# Changes to a helical minibinder against a Sulfolobaceae PIN domain-containing protein

The target was a PIN domain-containing protein from the archaeal family Sulfolobaceae. Its binding site was a mostly helical surface of aromatic, aliphatic and polar side chains, with some strand and loop residues. The 63-residue minibinder faced this site with two helices.

Target sequence: MEKKLLDHSELMVDTSLLLPFLGIKVRGVDENLLEGKNVYYPSLMLVELIAVVIKEARKLGLGLIPQDAIKGLSYINHTVNLVPMEELDLNLVYDIISKGWNDIFDAILYSSHNFTKIPLVTLDRAFYEFLKANRFDTSGIILITR

Starting binder sequence: QSLEELRKTAFQAYMNYLLAVRLHADDDDDDDDAGVIKATADALWQAAYSAIIAFQKEKRRQQ

A model of the two together, with the target as the first chain:
Amino acid sequence: MEKKLLDHSELMVDTSLLLPFLGIKVRGVDENLLEGKNVYYPSLMLVELIAVVIKEARKLGLGLIPQDAIKGLSYINHTVNLVPMEELDLNLVYDIISKGWNDIFDAILYSSHNFTKIPLVTLDRAFYEFLKANRFDTSGIILITR
Amino acid sequence: QSLEELRKTAFQAYMNYLLAVRLHADDDDDDDDAGVIKATADALWQAAYSAIIAFQKEKRRQQ
């Protein structure tokens, strides 16, 4: 919960933790969880944020992307530390996929965490348990329970 | 101002904007305050944008 984050000034976050900045509510995520933190996110995963915004707009029947989503993308692009592709171990991504986890964005996220050694905050228990079961290092992962 | 302080300012200014947008979304569709609420959100976005740019300028200067 919020206490798990008190000892960390730098955090890598999954996509769910950024969605509220785009005006998309996520159960169990409060924007204030990241207050005072230097936030990191893989640059390759910006396309996932855009895809979620589009999917949400279609779900709601909107004619245009909401301004708060566009402004939120601008905020993230300019204030979050975007981890470049060069700080990604593609062999680790391939290892995760090869062991049966098919979400490439999750594999990219873990690989960026492993490369940078920045603690990773996630709500994804299934991915965390998959990583543990396959003997990937999970010691730097902070799992937020709902 | 340090880079850390500029980041915190940008975060808080953007959070103030988000709160204003959420309050506006909850309003009744025939209230007299819609123009004031929109003007408030617009002003908060301008403050957030200024803080974001200030952070970006200092970040580039330190690189």
């Amino acid at each position: 919960m919020e206490k798990k984050l008190l000892d960390h000034s730098e955090l890598m976050v999954d996509t769910s933790l950024l969605l509220p900045f785009l005006g998309i509510k996520v159960r169990g995520v409060d924007e204030n969880l990241l207050e005072g933190k230097n936030v990191y996110y893989p640059s390759l995963m910006l396309v996932e944020l855009i895809a979620v915004v589009i999917k949400e707009a279609r779900k709601l029947g909107l004619g245009l992307i909401p301004q708060d989503a566009i402004k939120g993308l601008s905020y993230i692009n300019h204030t979050v530390n975007l981890v470049p592709m060069e700080e990604l171990d593609l062999n680790l991504v391939y290892d995760i996929i090869s062991k049966g986890w098919n979400d490439i964005f999750d594999a990219i996220l873990y690989s960026s965490h492993n490369f940078t050694k920045i603690p990773l905050v996630t709500l994804d228990r299934a991915f965390y348990e998959f990583l543990k079961a396959n003997r990937f290092d999970t010691s730097g992962i902070i799992l937020i329970t709902r | 101002q340090s880079l850390e302080e500029l980041r915190k300012t940008a975060f808080q200014a953007y959070m103030n904007y988000l709160l204003a947008v959420r309050l506006h979304a909850d309003d009744d569709d025939d209230d007299d305050d819609a123009g004031v609420i929109k003007a408030t959100a617009d002003a908060l976005w301008q403050a957030a944008y200024s803080a974001i740019i200030a952070f970006q300028k200092e970040k580039r200067r330190q690189q």

All structures and effects on binding were computed, and none has been checked by experiment. Each mutant was made from, and compared with, the best design up to that point, called the reference. Every change was made in the binder.

## Tyr14Arg and Phe55Met

Tyr14Arg with Phe55Met left the predicted hold on the target far looser than that of the starting design. On binder helix 1, Tyr14 had rested against target Phe21, Gly72 and Tyr75 and hydrogen-bonded to the backbone of the first two. On helix 2, Phe55 had covered target Thr79. The mutant could not be placed reliably, perhaps because a flexible, charged arginine suited the aromatic patch poorly.

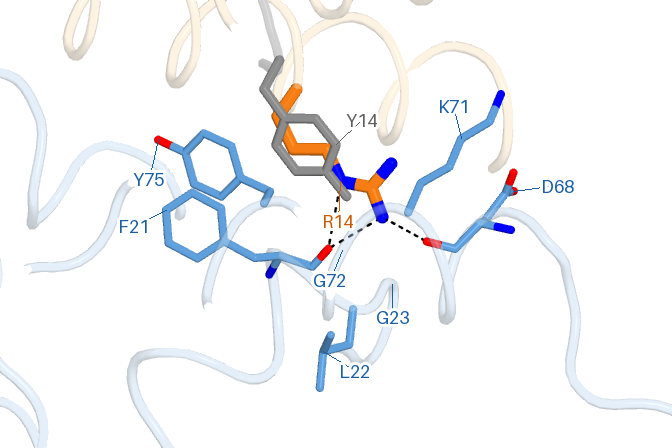
Binder Tyr14Arg near target Phe21, Gly72 and Tyr75, with the old side chain gray, the new one orange and target residues blue. Here and below, any dashes link polar atoms that lie close in one sampled model; a bond that most other predictions lack is treated as absent in the text.

## Arg7Gln and Phe11Arg

If tested, Arg7Gln with Phe11Arg should come out behind the reference. On helix 1, Arg7 had hydrogen-bonded to target Asn38, and Phe11 had lain against target Phe21, Leu34 and Glu35. No dependable binding geometry emerged. Putting a charge against largely nonpolar partners was one plausible cause.

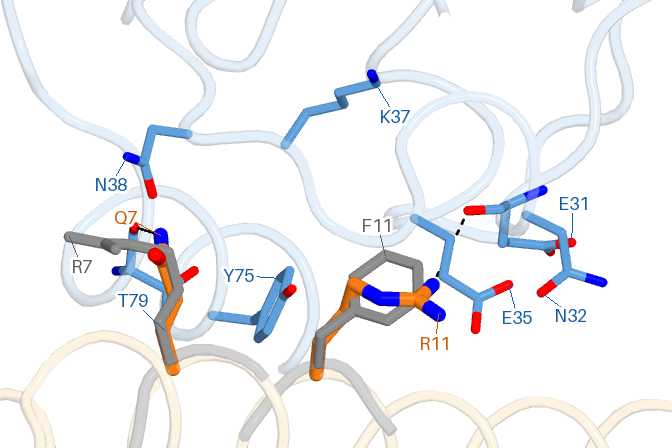
Binder Arg7Gln and Phe11Arg with target Glu35, Lys37 and Asn38.

## Tyr14Arg and Trp45Tyr

The mutant pairing Tyr14Arg with Trp45Tyr was modelled as a far looser binder than the reference. Trp45, on helix 2, had leaned on target Lys71, whose long side chain can lie along an aromatic ring. The new contacts were uncertain. Arg14 had now accompanied large losses with different partner changes, suggesting that it was the shared liability.

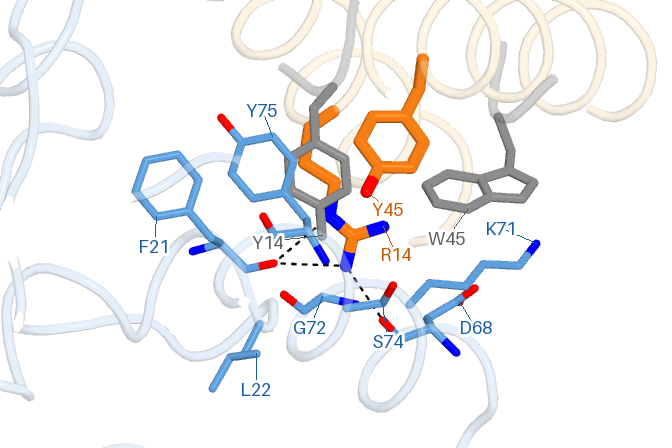
Binder Tyr14Arg and Trp45Tyr with target Phe21, Lys71 and Tyr75.

## Met15Gly and Leu18Ala

Met15Gly with Leu18Ala greatly loosened the predicted grip relative to the reference. On helix 1, Met15 had contacted target Phe21 and Glu31, while Leu18 had only grazed these and target Pro20. The mutant had no well-defined placement. Both changes removed nonpolar surface, and glycine may also have destabilized the helix.

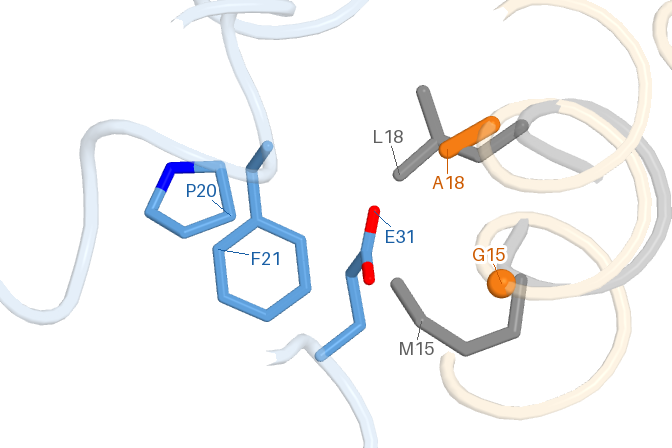
Binder Met15Gly and Leu18Ala with target Pro20, Phe21 and Glu31.

## Lys59Gly

In a binding test, Lys59Gly would be expected to trail the reference. Lys59, late in helix 2, had merely brushed target Asn81, and glycine made no consistent contact. So small a contact hardly explained the loss, which may instead have reflected glycine's low preference for helices.

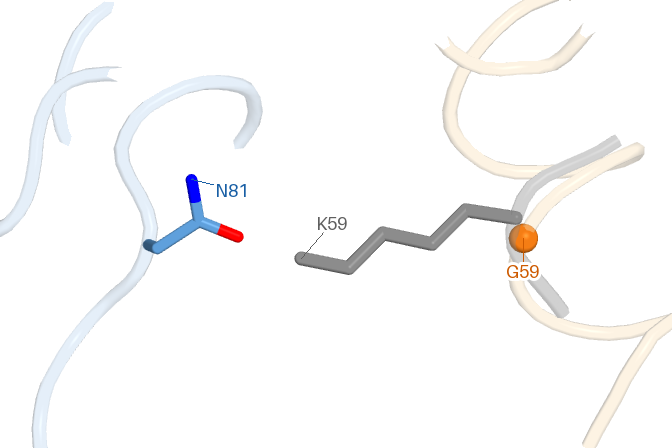
Binder Lys59Gly with target Asn81.

## Tyr17Asp and Ile52Met

Tyr17Asp and Ile52Met together gave a far weaker predicted binder than the reference. Tyr17 on helix 1 had lain along target Lys71, and Ile52 on helix 2 had fitted against target Tyr75, His78 and Thr79. Although aspartate could in principle pair with the lysine, no reliable complex formed. The ring's packing may have been worth more than a complementary charge, but neither change was examined alone.

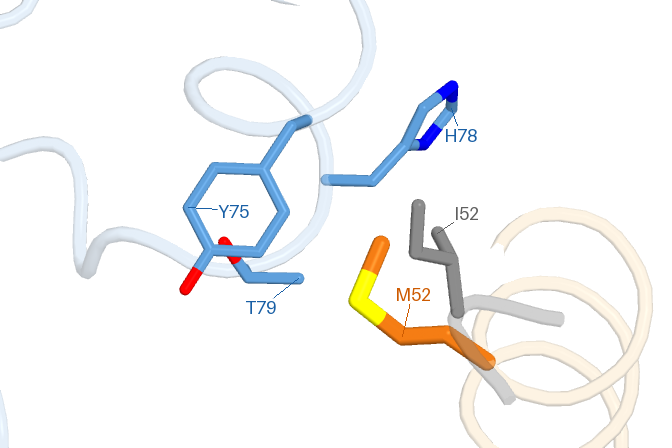
Binder Ile52Met, laid onto the earlier design's pose, with target Tyr75, His78 and Thr79.

## Ile52Ser and Gln56Phe

Ile52Ser with Gln56Phe left the computed hold tighter than that of the reference. Ser52 barely reached target Tyr75, His78 and Thr79, which isoleucine had contacted. A turn further along helix 2, Phe56 gave up glutamine's hydrogen bond to the backbone of target His78 but still lay against that residue, now joined by binder Ile53. A smaller residue at 52 may have let nonpolar neighbours settle around the histidine. Both changes were carried forward.

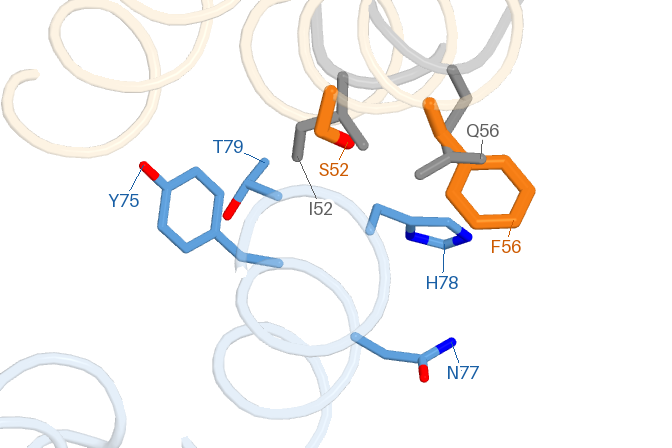
Binder Ile52Ser and Gln56Phe with target Tyr75, His78 and Thr79.

## Arg7Thr and Phe11Lys

Arg7Thr with Phe11Lys was predicted to fall far behind the new reference. Arg7 had rested on target Asn38, and Phe11 on target Phe21, Leu34 and Glu35. The mutant's position was unresolved. As with arginine, lysine at 11 probably made a poor substitute for the ring despite the nearby glutamate.

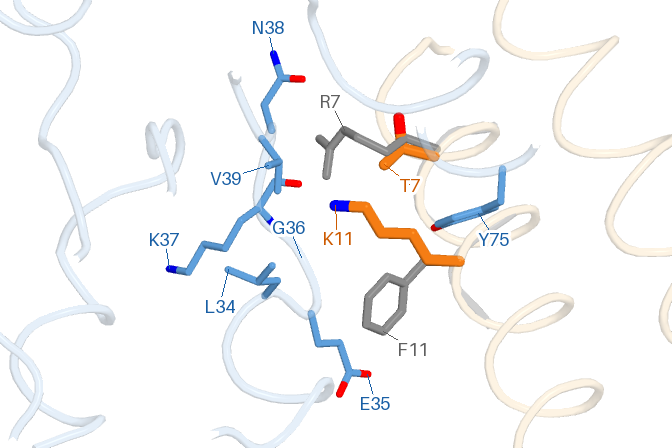
Binder Arg7Thr and Phe11Lys, laid onto the earlier design's pose, with target Leu34, Glu35 and Asn38.

## Arg7Lys and Phe11Glu

Arg7Lys and Phe11Glu produced a binder modelled as much looser than the reference. Lys7 stayed against target Asn38 and hydrogen-bonded to the backbone of target Lys37. Glu11 bonded to the backbone of target Gly36 but lost all of the ring's packing, although binder Leu18 now met target Phe21. The new hydrogen bonds apparently could not repay the lost nonpolar contact. Charges of both signs at 11 had thus fared poorly, always alongside a change at 7.

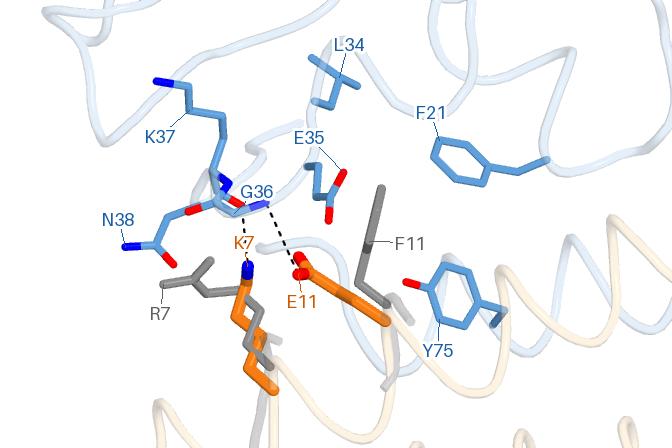
Binder Arg7Lys and Phe11Glu with target Phe21, Gly36, Lys37 and Asn38.

## Phe55Leu

Phe55Leu tightened the predicted hold relative to the reference. Leucine kept the contact with target Thr79, and binder Lys59 gained a hydrogen bond to that residue's backbone. The smaller, helix-favoring side chain may have allowed this end of helix 2 to seat more closely. Leu55 was retained.

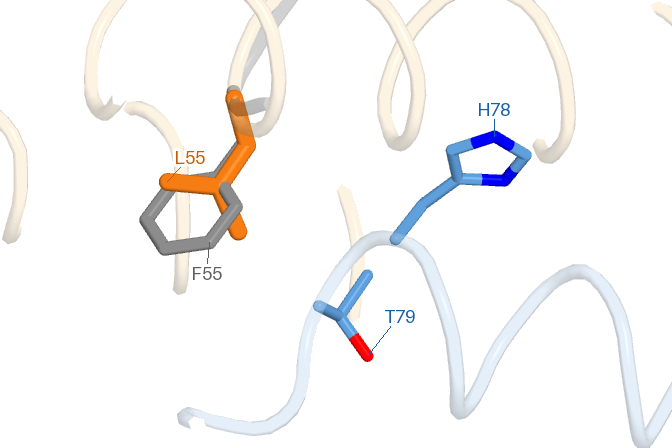
Binder Phe55Leu with target His78 and Thr79.

## Arg7Ala and Trp45Glu

If assayed, Arg7Ala with Trp45Glu would be expected to finish far behind the reference. Arg7 had touched and hydrogen-bonded to target Asn38, and Trp45 had covered target Lys71. No trustworthy arrangement was found for the mutant. As at position 17, an acid may have been a poor replacement for a ring beside this lysine, though shortening Arg7 could also have contributed.

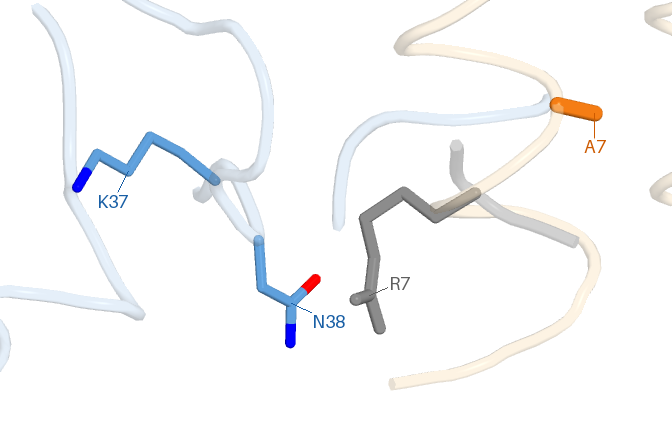
Binder Arg7Ala, laid onto the earlier design's pose, with target Lys37 and Asn38.

## Phe56Leu

The Phe56Leu mutant was computed to bind about as tightly as the reference. Leucine still lay against target His78, which gained packing from binder Tyr49 and Ser52 and a hydrogen bond with the serine. An aromatic ring therefore seemed unnecessary at 56. The reference kept Phe56.

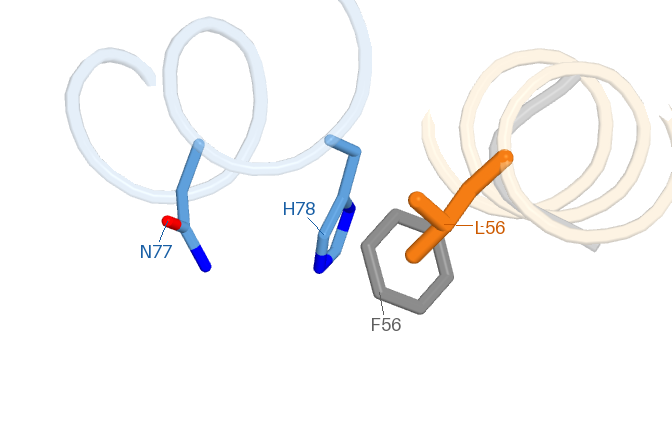
Binder Phe56Leu with target Asn77 and His78.

## Tyr14Phe

Tyr14Phe left the modelled grip looser than that of the reference. The ring still met target Phe21, Gly72 and Tyr75, and binder Leu18 gained contact with target Glu31, but the hydrogen bond to the target Phe21 backbone disappeared. Because only the hydroxyl was removed, that bond probably added to what the ring provided.

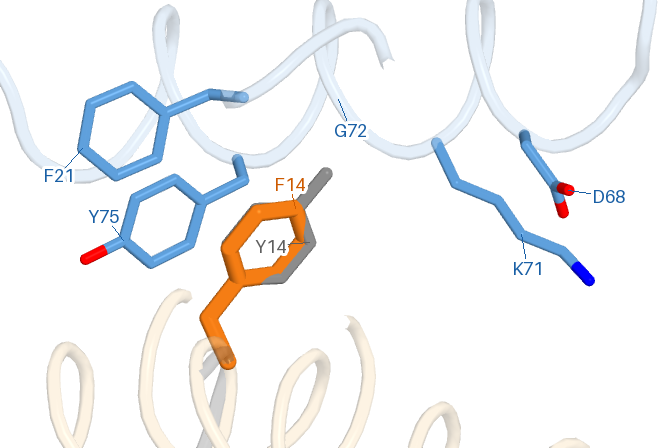
Binder Tyr14Phe with target Phe21, Gly72 and Tyr75.

## Ala20Phe and Lys59Arg

Ala20Phe with Lys59Arg was expected to come out ahead of the reference. Arg59 kept lysine's hydrogen bonds to target Asn81 and the Thr79 backbone, and added one to the backbone of target His78. Position 20, on helix 1, had no lasting target contact before or after. Elsewhere, binder Trp45 reached target Ser74, while binder Val21 lost contact with target Asp68.

Arginine's branched tip can donate hydrogen bonds in several directions, which offered a plausible explanation, but an indirect effect of Phe20 could not be excluded. Both changes entered the reference.

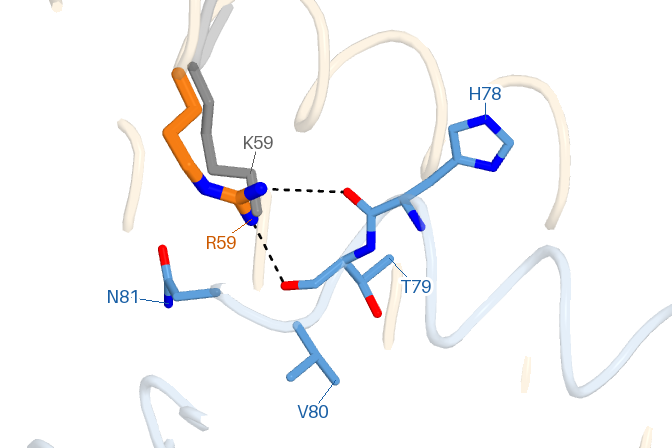
Binder Lys59Arg with target His78, Thr79 and Asn81.

## Ser52Ile and Phe56Arg

Ser52Ile combined with Phe56Arg yielded a far looser predicted binder than the reference. Ile52 regained its contacts with target Tyr75, His78 and Thr79, Arg56 touched and hydrogen-bonded to target His78, and binder Leu18 met target Phe21. However, binder Phe11, Trp45 and Ile53 lost contact with target Leu34, Ser74 and His78, respectively. Bulk at 52, charge at 56 or both may have shifted the binder, so that local gains came at the cost of the wider fit.

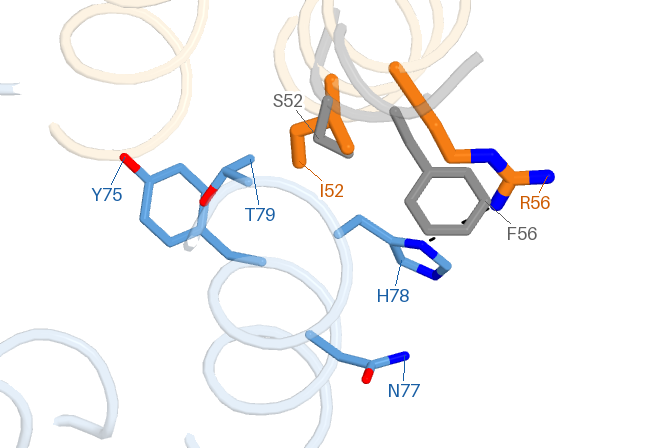
Binder Ser52Ile and Phe56Arg with target Tyr75, His78 and Thr79.

## Tyr14Leu and Phe56Arg

Tyr14Leu with Phe56Arg made the computed hold much weaker than that of the reference. The mutant had no convincing bound position. Leucine lacked both the ring and the hydroxyl with which Tyr14 had engaged target Phe21, while arginine replaced a nonpolar partner of target His78. Either change could have been responsible.

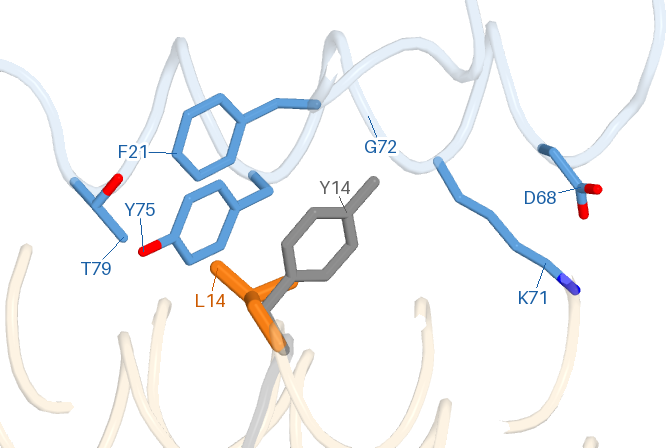
Binder Tyr14Leu, laid onto the earlier design's pose, with target Phe21, Gly72 and Tyr75.

## Leu55Pro

Put to the test, Leu55Pro would be expected to lag far behind the reference. Leu55 had sat against target Thr79, whereas the mutant could not be positioned with confidence. Proline lacks the backbone hydrogen needed for helical bonding and probably distorted helix 2.

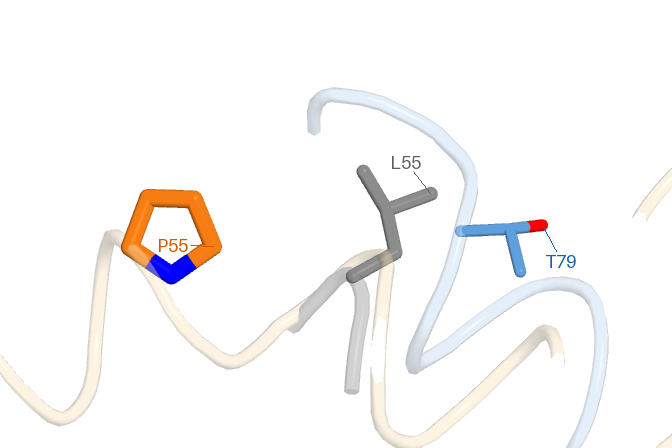
Binder Leu55Pro, laid onto the earlier design's pose, with target Thr79.

## The final design and the target's preferences

The best design carried Ala20Phe, Ile52Ser, Phe55Leu, Gln56Phe and Lys59Arg. It was predicted to bind far better than the starting design, and its interface was modelled with confidence.

Final binder sequence: QSLEELRKTAFQAYMNYLLFVRLHADDDDDDDDAGVIKATADALWQAAYSASIALFKERRRQQ

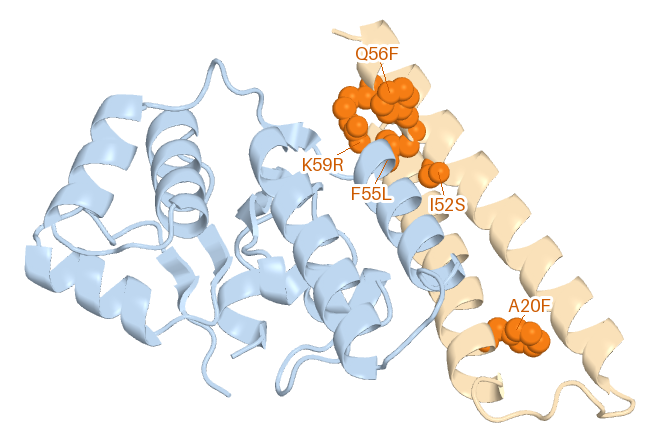
The final complex, with the target pale blue, the binder pale orange and side chains that differ from the start as orange spheres.

On binder helix 1, the predictions favored nonpolar side chains gathered around target Phe21: Phe11, Met15 and Tyr14, the last also supplying a hydroxyl to the target backbone. They favored keeping the rings of binder Tyr17 and Trp45 against target Lys71. Further contacts joined binder Arg7 to target Asn38 by packing, Tyr17 to target Asp68 by a hydrogen bond, and the unvaried Arg22 to target Glu31 by a salt bridge.

On helix 2, they favored a small residue at 52 together with phenylalanine or leucine at 56, leaving Ile53 against target His78. Leucine was preferred at 55, facing target Thr79, and a long hydrogen-bond donor at 59, where arginine reached target His78, Thr79 and Asn81.

The predictions disfavored charged residues in place of the interface rings, isoleucine at 52 paired with arginine at 56, and glycine or proline within the helices. Only positions 14, 55, 56 and 59 were changed singly, so the other preferences were inferred from paired changes.